Student: I'd like to start from one serine, the residue on an acyl carrier protein where the phosphopantetheine arm is attached. The target is the acyl carrier protein from Shimia thalassica, and a 79-residue minibinder sits over that serine. Here are the two chains.

Target sequence: MIDQDVFLKMVEKHSRAEKVSLDDVLFGEGLDIGSMRFTEMIMDIEEEYDLDIDVSTLNASIKTVGQLLSHLKTIGL
Starting binder: SNHEFYYKVAFAAVVFRDALRETGSEEKALRAMADALIELFGLKGATDSKKDELVELLRENRGSESFDEALREFIREVQ

Structure prediction before any mutation:
Amino acid sequence: MIDQDVFLKMVEKHSRAEKVSLDDVLFGEGLDIGSMRFTEMIMDIEEEYDLDIDVSTLNASIKTVGQLLSHLKTIGL
Amino acid sequence: SNHEFYYKVAFAAVVFRDALRETGSEEKALRAMADALIELFGLKGATDSKKDELVELLRENRGSESFDEALREFIREVQ
């Protein structure tokens, strides 16, 4: 099971923000994470937790850091 | 939507990783990624020449901070 603090630090690693909260929007006006940095973050999570994240399940309803965490938990993280 | 861009690129990047693992060839992996992007963004106007251009865009920009802008510009040109 992923620790929330560990997950938040992984998001911080791939963003310009020094501090990330669950309410932050991932892209654009929020944290402004680029597509390749987002992809790197997903792959880092896969390696850290030995998971196979099915990226095809990611969809437009996932907008915030907290929504992403909730989604990852439903697929085994 | 605006968020769809990021998830489509993430999917295409996984296609790249899987193709690279399967073939051991960066060239084949880049072409697989380009093909995935063309399908995901509905770029029915992409000629073989435009596909080659996309492969080169990926080779040059995949690891840079300017990638999103470069890809969005390519999509706009083809649409």
């Amino acid at each position: 099971m992923i620790d929330q603090d560990v997950f938040l630090k992984m998001v911080e690693k791939h963003s310009r923000a020094e501090k990330v909260s669950l309410d932050d929007v991932l892209f654009g006006e929020g944290l402004d994470i680029g597509s390749m940095r987002f992809t790197e973050m997903i792959m880092d999570i896969e390696e850290e937790y030995d998971l196979d994240i099915d990226v095809s399940t990611l969809n437009a309803s996932i907008k915030t850091v907290g929504q992403l965490l909730s989604h990852l938990k439903t697929i085994g993280l | 939507s605006n968020h769809e861009f990021y998830y489509k690129v993430a999917f295409a990047a996984v296609v790249f990783r899987d193709a690279l693992r399967e073939t051991g060839s960066e060239e084949k992996a880049l072409r697989a990624m380009a093909d995935a992007l063309i399908e995901l963004f509905g770029l029915k106007g992409a000629t073989d020449s435009k596909k080659d251009e996309l492969v080169e865009l990926l080779r040059e920009n995949r690891g840079s901070e300017s990638f999103d802008e470069a890809l969005r510009e390519f999509i706009r040109e083809v649409q």

Tutor: In this numbering the serine is the target's Ser35. In the starting model, the binder's Asp68, on helix 4, packs against it and hydrogen-bonds to both its side chain and its backbone. Most other contacts come from the binder's helix 1. Bear in mind that the structures and the binding outcomes here are all computed; nothing was measured. "The reference" means the best design so far.

Student: Take tyrosine 7 to leucine with phenylalanine 5 to tyrosine. Tyr7, on helix 1, packs on the target's Phe27, Phe38, Leu58, Asn59 and Ile62 and hydrogen-bonds to the backbone of Ile62. Phe5 only grazes Ser35. Is this variant a stronger binder?

Tutor: No, it's predicted to be weaker, so the reference stays. Leu7 keeps Leu58 and picks up Val55, but loses the other contacts and the hydrogen bond. Tyr5 still only grazes Ser35. Leucine has neither the aromatic ring nor the hydroxyl, which may be the cost, though the two mutations came together.

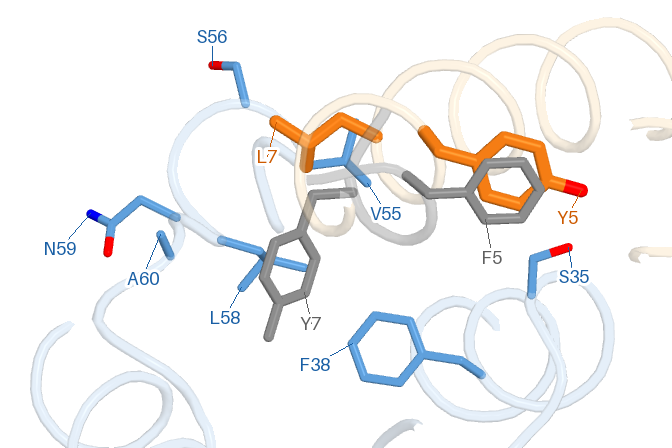
Tyrosine 7 to leucine and phenylalanine 5 to tyrosine, near the target's Val55, Leu58 and Asn59, with the old side chains gray, the new ones orange and the target's residues blue. The close-ups each come from a single predicted structure, whose polar contacts are dashed; the text follows the consensus of the predictions, so the two can differ.

Student: How would phenylalanine 67 to valine change the interaction? Phe67 is on helix 4 and packs on the target's Met36.

Tutor: It likely wouldn't change it, by the prediction, and the reference stays. Val67 still packs on Met36, while the binder's Val14 loses its contact with Val55. Presumably a smaller greasy side chain is enough beside methionine.

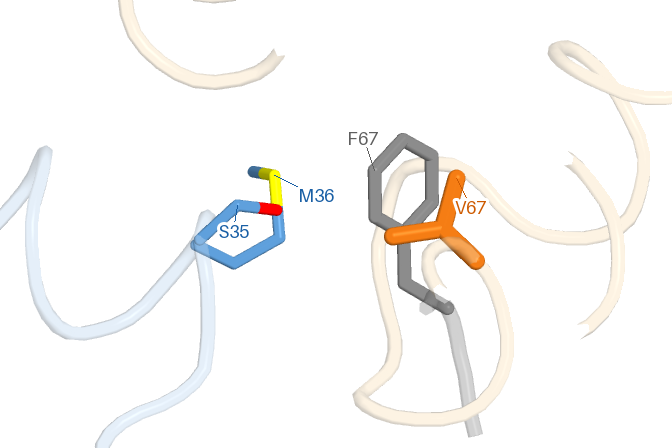
Phenylalanine 67 to valine, beside the target's Met36 and Ser35.

Student: Next, serine 1 to methionine with glutamate 4 to isoleucine. Ser1 has no steady contact with the target, and Glu4, on helix 1, packs on Ala60. Does the variant lose affinity?

Tutor: No, affinity is predicted to be preserved, and the reference is unchanged. Ile4 still packs on Ala60, Met1 just brushes it, and the binder's His3 gains a hydrogen bond to the backbone of Ile62. Little changes at this edge, which fits the flat result.

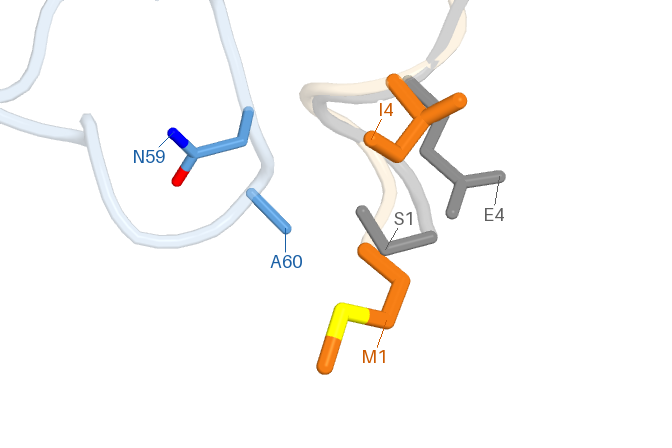
Glutamate 4 to isoleucine and serine 1 to methionine, near the target's Asn59 and Ala60.

Student: Were the binder to carry tyrosine 7 to aspartate and arginine 17 to leucine, how would it fare? Tyr7 has the contacts we listed. Arg17, further along helix 1, packs on the target's Met43 and forms a salt bridge with Glu46.

Tutor: Likely much worse than the reference, which stays. The model no longer places this binder reliably, so there are no new contacts to read. A small charged group where Tyr7 met Phe27, Phe38 and Leu58 is a plausible cause, but the pair doesn't separate the two mutations.

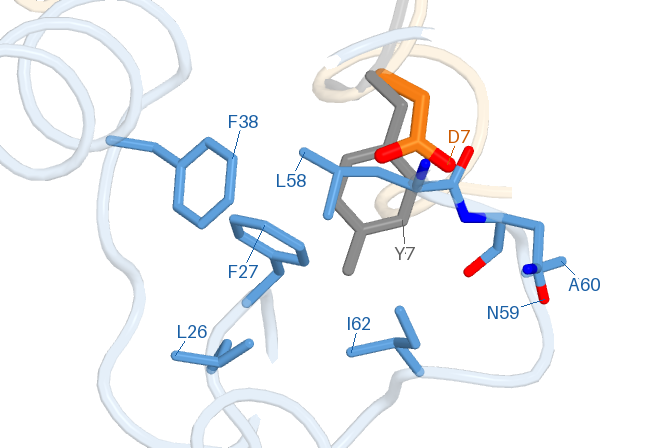
Tyrosine 7 to aspartate, laid onto the earlier design's pose, near the target's Phe27, Phe38, Leu58 and Ile62.

Student: What's the likely effect of tyrosine 6 to phenylalanine, again with arginine 17 to leucine? Tyr6, on helix 1, packs on the target's Phe27, Gly34 and Ser35.

Tutor: Likely a large loss in binding, so the reference holds. Again the predicted placement is unreliable. Phenylalanine differs from tyrosine only by the missing hydroxyl, and the reference shows no hydrogen bond from Tyr6 to the target, so the contacts don't explain so big a drop.

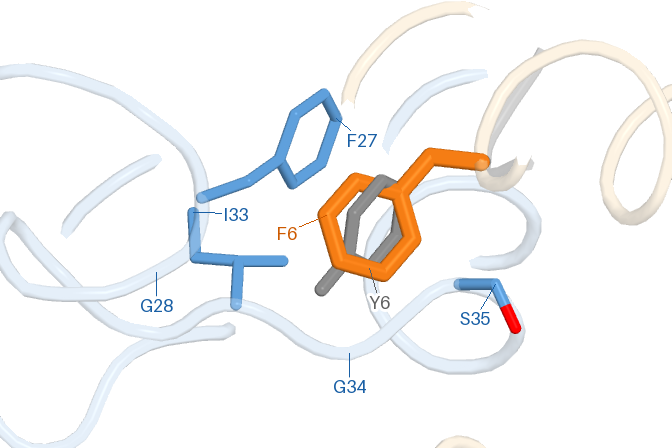
Tyrosine 6 to phenylalanine, near the target's Phe27, Gly34 and Ser35.

Student: Back to the serine. Is the aspartate 68 to lysine variant a stronger binder? Asp68 is the residue with the two hydrogen bonds at Ser35.

Tutor: No, it's predicted to be far weaker, and the reference stays. No trustworthy pose remains. This mutation is alone, so the loss belongs to it: a long, positive side chain probably can't stand in for a short, negative one here.

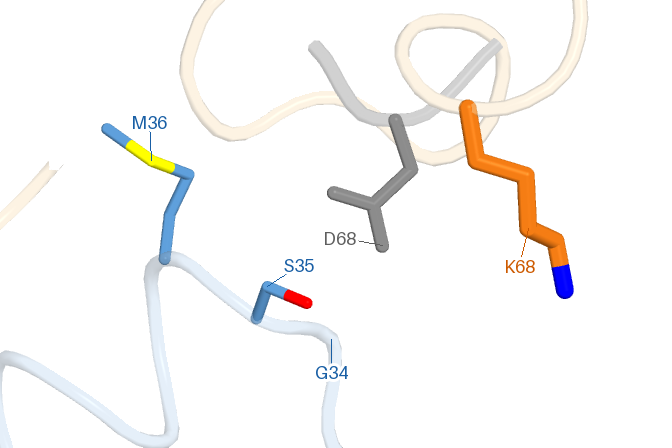
Aspartate 68 to lysine, near the target's Gly34, Ser35 and Met36.

Student: How would arginine 17 to leucine with arginine 62 to isoleucine change the interaction? Arg17 packs on Met43 and pairs with Glu46; Arg62, in a loop, packs on Met36.

Tutor: It likely wouldn't change it, and the reference remains. Leu17 still packs on Met43 without the salt bridge, and Ile62 only skims Met36. Perhaps the greasy contact with Met43 makes up for the lost charge pair. This also suggests that leucine 17 wasn't the main problem in the two earlier pairs.

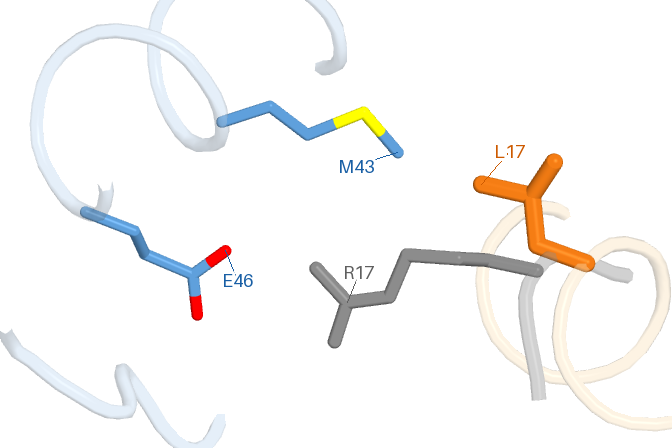
Arginine 17 to leucine, near the target's Met43 and Glu46.

Student: Now tyrosine 6 to glutamine with valine 9 to histidine. Tyr6 packs on Phe27, Gly34 and Ser35, and Val9, also on helix 1, packs on Ser35. Does the variant lose affinity?

Tutor: Yes, a large loss is predicted, and the reference stays. The binder can't be placed with confidence. Glutamine lacks an aromatic ring to set against Phe27, a possible reason, but histidine 9 may share the blame.

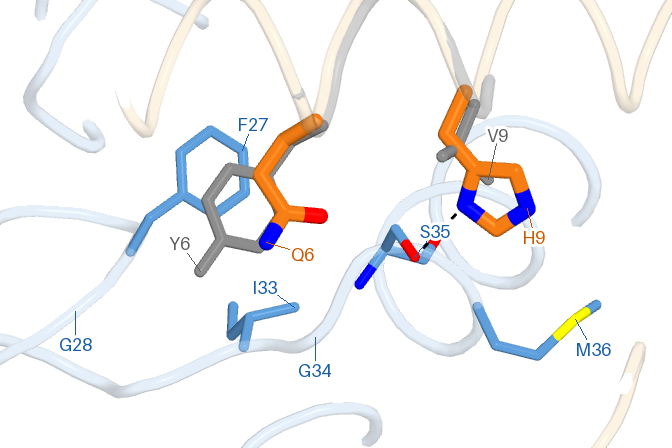
Tyrosine 6 to glutamine and valine 9 to histidine, near the target's Phe27, Gly34 and Ser35.

Student: Were the binder to carry histidine 3 to aspartate and tyrosine 7 to valine, how would it fare? His3, near the start of helix 1, packs on the target's Phe27 and Lys63. Tyr7 has its usual wide set of contacts.

Tutor: Likely far worse than the reference, which is kept. The pose is again too uncertain to read. Valine is much smaller than tyrosine and can't hydrogen-bond through its side chain, so it may leave the site poorly filled. The share due to aspartate 3 is unknown.

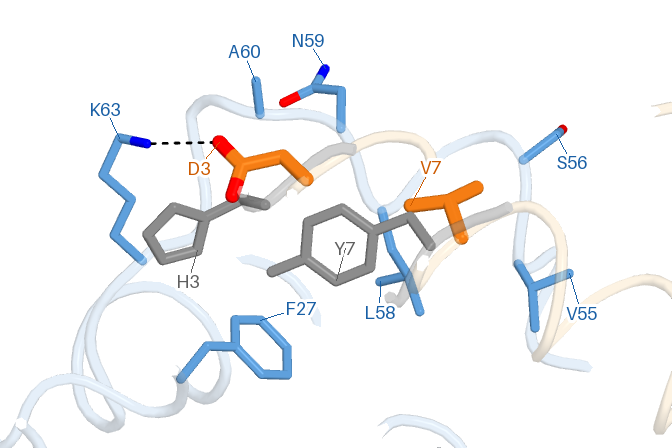
Tyrosine 7 to valine and histidine 3 to aspartate, near the target's Phe27, Leu58, Asn59 and Lys63.

Student: What's the likely effect of tyrosine 7 to proline with glutamate 65 to methionine? Glu65, in a loop, forms a salt bridge with the target's Arg37.

Tutor: Likely a large loss in binding, with the reference unchanged and no dependable pose. Proline tends to disrupt a helix when placed inside one, and position 7 is within helix 1. That is a likely factor, but the lost charge at 65 can't be excluded.

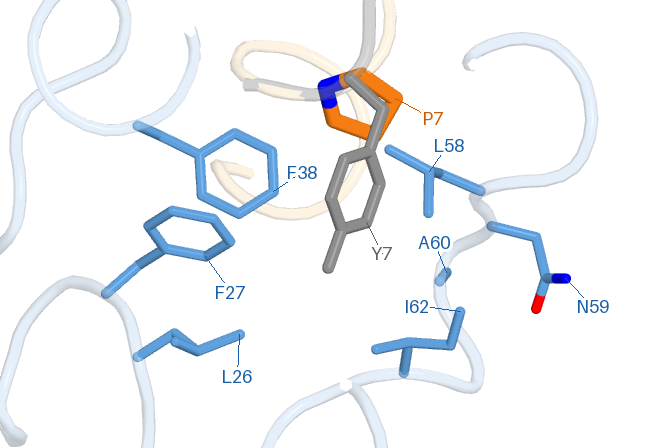
Tyrosine 7 to proline, laid onto the earlier design's pose, near the target's Phe27, Phe38, Leu58 and Ile62.

Student: Is the histidine 3 to proline variant a stronger binder? His3 packs on Phe27 and Lys63.

Tutor: Yes, far stronger by the prediction, and it becomes the new reference. Pro3 keeps Phe27 and trades Lys63 for Ala60. Proline is rigid and is well tolerated in a helix's first turn, which may help, though the contacts alone don't account for so large a gain.

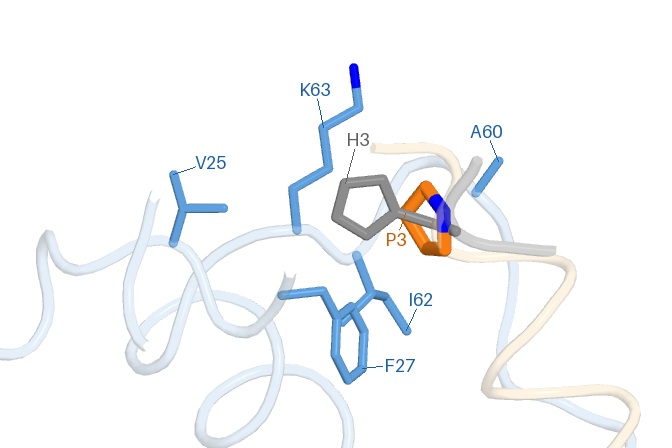
Histidine 3 to proline, near the target's Phe27, Ala60 and Lys63.

Student: With proline 3 in place, how would arginine 17 to alanine and phenylalanine 67 to leucine change the interaction? Arg17 packs on Met43 and pairs with Glu46, and Phe67 packs on Met36.

Tutor: Together they would weaken it, according to the prediction, so the proline 3 design stays the reference. Ala17 only grazes Met43 and Leu67 has no steady contact, although Glu65 gains a salt bridge with the target's Arg16. Alanine is probably too short to replace arginine's reach, but the pair leaves the blame shared.

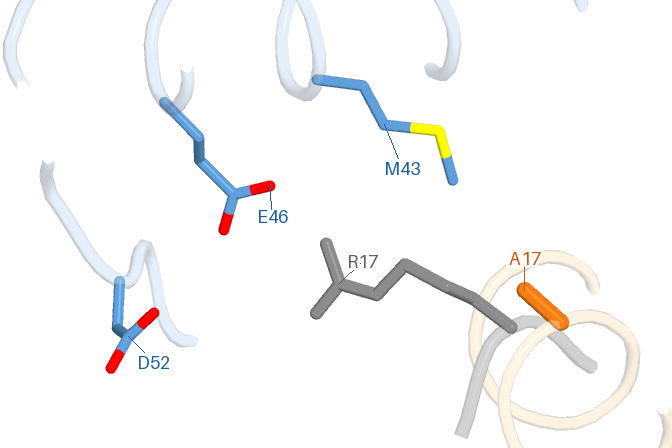
Arginine 17 to alanine, near the target's Met43 and Glu46.

Student: Take alanine 13 to threonine with glutamate 65 to lysine. Ala13, on helix 1, packs on the target's Thr39; Glu65 pairs with Arg37. Does the variant lose affinity?

Tutor: Yes, some affinity is predicted to be lost, and the reference stays. Thr13 still packs on Thr39, while Lys65 sits close to Arg16, a like charge. That repulsion could contribute, as could threonine's extra bulk.

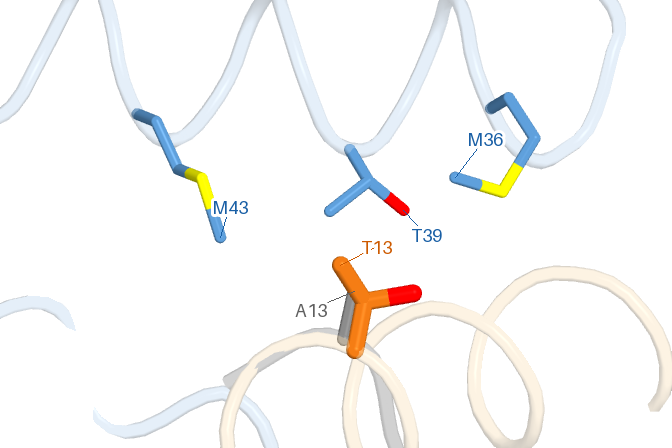
Alanine 13 to threonine, near the target's Met36, Thr39 and Met43.

Student: Were the binder to carry valine 14 to phenylalanine and glycine 45 to asparagine, how would it fare? Val14, on helix 1, packs on Val55. Gly45, in a loop, has no steady contact.

Tutor: Likely better than the reference, so both mutations are carried forward alongside proline 3. Phe14 packs on Thr39, Ile42, Met43, Glu46 and Val55, while Asn45 still touches nothing steadily. The larger aromatic side chain covers more of the target, the likelier source of the gain, though asparagine 45 wasn't tried alone.

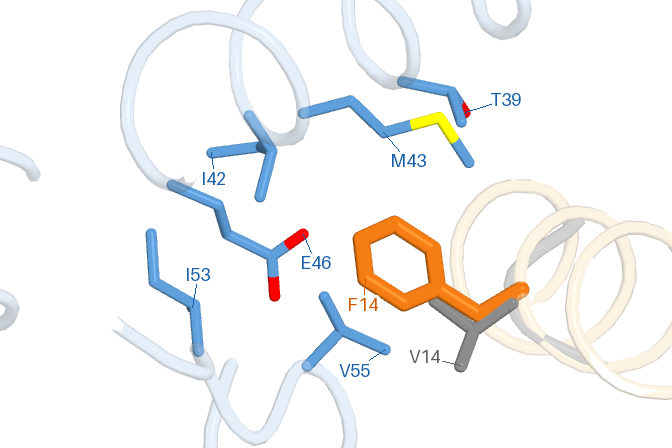
Valine 14 to phenylalanine, near the target's Thr39, Ile42, Met43 and Val55.

Student: What's the likely effect of phenylalanine 11 to glutamate with methionine 33 to phenylalanine? Phe11, on helix 1, packs on the target's Val55 and Ser56. Met33, on helix 2, has no steady contact.

Tutor: Likely a gain in binding, and both mutations join the reference. Glu11 packs on the same two residues, Phe33 brushes Met36, and Arg62 loses its firm contact there. These contacts don't explain the gain, and nothing shows which mutation brings it.

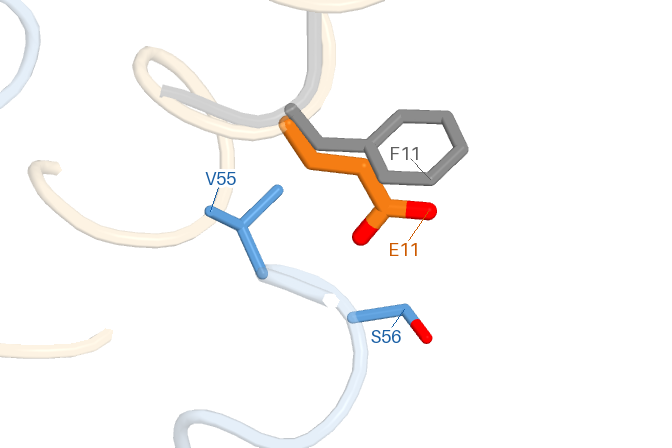
Phenylalanine 11 to glutamate, near the target's Val55 and Ser56.

Student: Is the glutamate 65 to lysine variant, this time alone, a stronger binder? Glu65 still pairs with Arg37.

Tutor: No, it's predicted to bind about as well, so the reference is kept. Lys65 gives up the salt bridge and again lies near Arg16. The charge pair may be worth little at this loop. It also hints that threonine 13 mattered more in the earlier pair, although the reference has changed since.

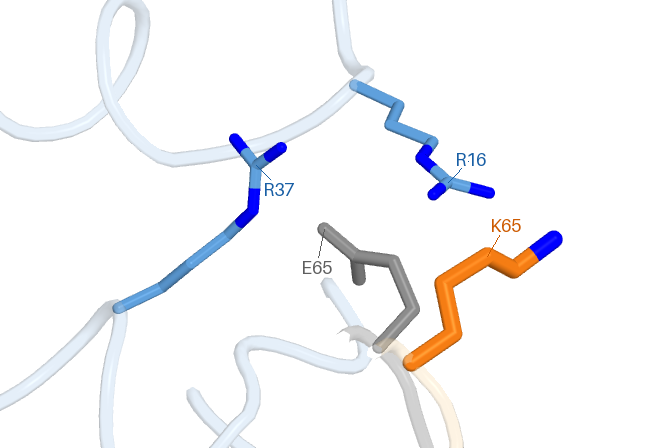
Glutamate 65 to lysine, near the target's Arg16 and Arg37.

Student: How would proline 3 to alanine with alanine 13 to asparagine change the interaction? Pro3 packs on Phe27 and Ala60, and Ala13 now packs on Met36 and Thr39.

Tutor: It would weaken it, the prediction says, and the reference stays. Ala3 keeps only Phe27, and Glu4 loses Ala60 as well. Asn13 keeps its packing and adds a hydrogen bond to Thr39, which evidently doesn't compensate. Less contact around Ala60 may be part of the cost.

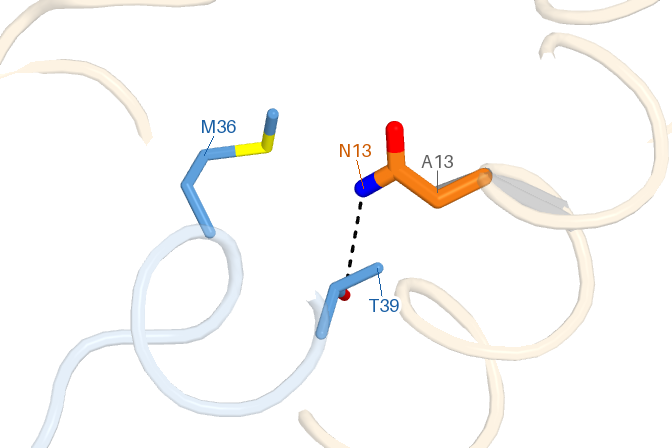
Alanine 13 to asparagine, near the target's Met36 and Thr39.

Student: Now aspartate 68 to serine with arginine 62 to tryptophan. Asp68 holds Ser35 by side chain and backbone; Arg62 grazes Met36. Does the variant lose affinity?

Tutor: Yes, a large loss is predicted, so the reference remains. Ser68 keeps the hydrogen bond to Ser35's side chain but loses the backbone one and the packing. Trp62 packs on Met36, where Ala13 no longer does. Serine is smaller and uncharged, a plausible weakness, but tryptophan 62 could contribute.

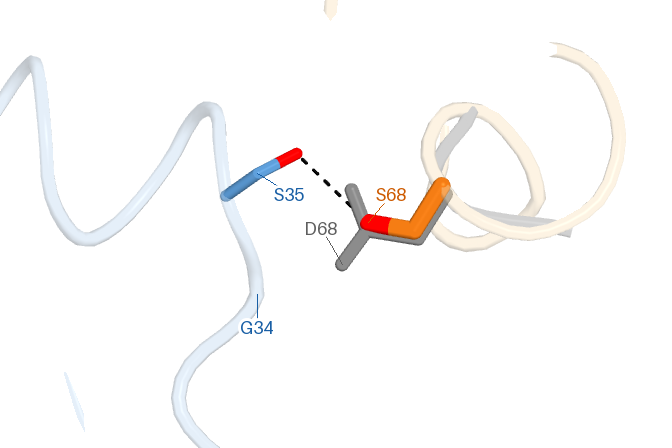
Aspartate 68 to serine, near the target's Gly34 and Ser35.

Student: Were the binder to carry tyrosine 6 to glycine, how would it fare? Tyr6 packs on Phe27, Gly34 and Ser35.

Tutor: Likely worse than the reference, which stays. Gly6 barely meets Phe27 and Ser35. With no side chain, glycine can't supply the packing that tyrosine gave, and here the mutation stands alone.

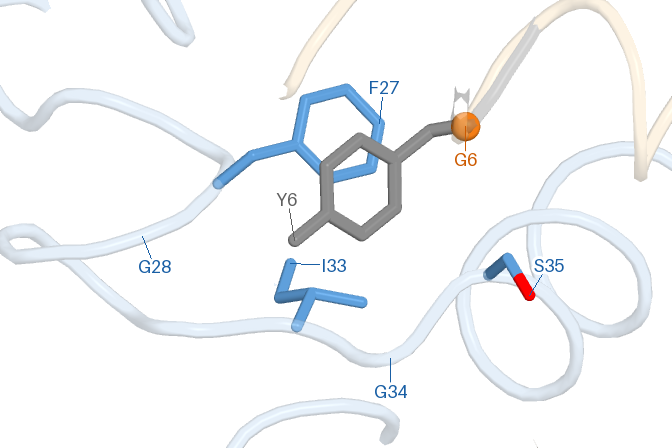
Tyrosine 6 to glycine, near the target's Phe27, Gly34 and Ser35.

Student: So which design comes out best overall?

Tutor: The one with proline 3, glutamate 11, phenylalanine 14, phenylalanine 33 and asparagine 45. It is predicted to bind far better than the starting design.

Final binder: SNPEFYYKVAEAAFVFRDALRETGSEEKALRAFADALIELFGLKNATDSKKDELVELLRENRGSESFDEALREFIREVQ

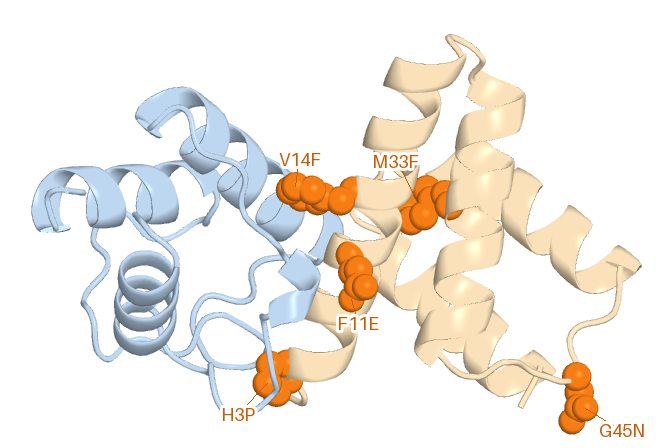
The whole final complex, with the target pale blue, the binder pale orange and the side chains that differ from the start as orange spheres.

Student: What does this target want from a binder, then?

Tutor: At Ser35, the predictions favor a short, acidic side chain: keep Asp68, since lysine alone costs a great deal and serine, in a pair, does too. Beside it, they favor tyrosine at 6. Glycine alone is worse, and phenylalanine and glutamine both fail in pairs.

At the pocket formed by Phe27, Phe38, Leu58, Asn59 and Ile62, keep Tyr7, a large aromatic that can also hydrogen-bond. Leucine, aspartate, valine and proline all lose there, though always with a partner mutation.

At the start of helix 1, proline 3 is the clearest gain. Near Thr39, Ile42, Met43 and Val55, a large aromatic at 14 looks favorable, while position 13 seems best left as small alanine; both readings come from pairs. Glutamate 11 is worth keeping, but its own share is unknown.

The rim is more forgiving. Valine works at 67, lysine at 65, and leucine at 17 alongside isoleucine 62. What the predictions warn against most is disturbing Asp68, Tyr6 or Tyr7.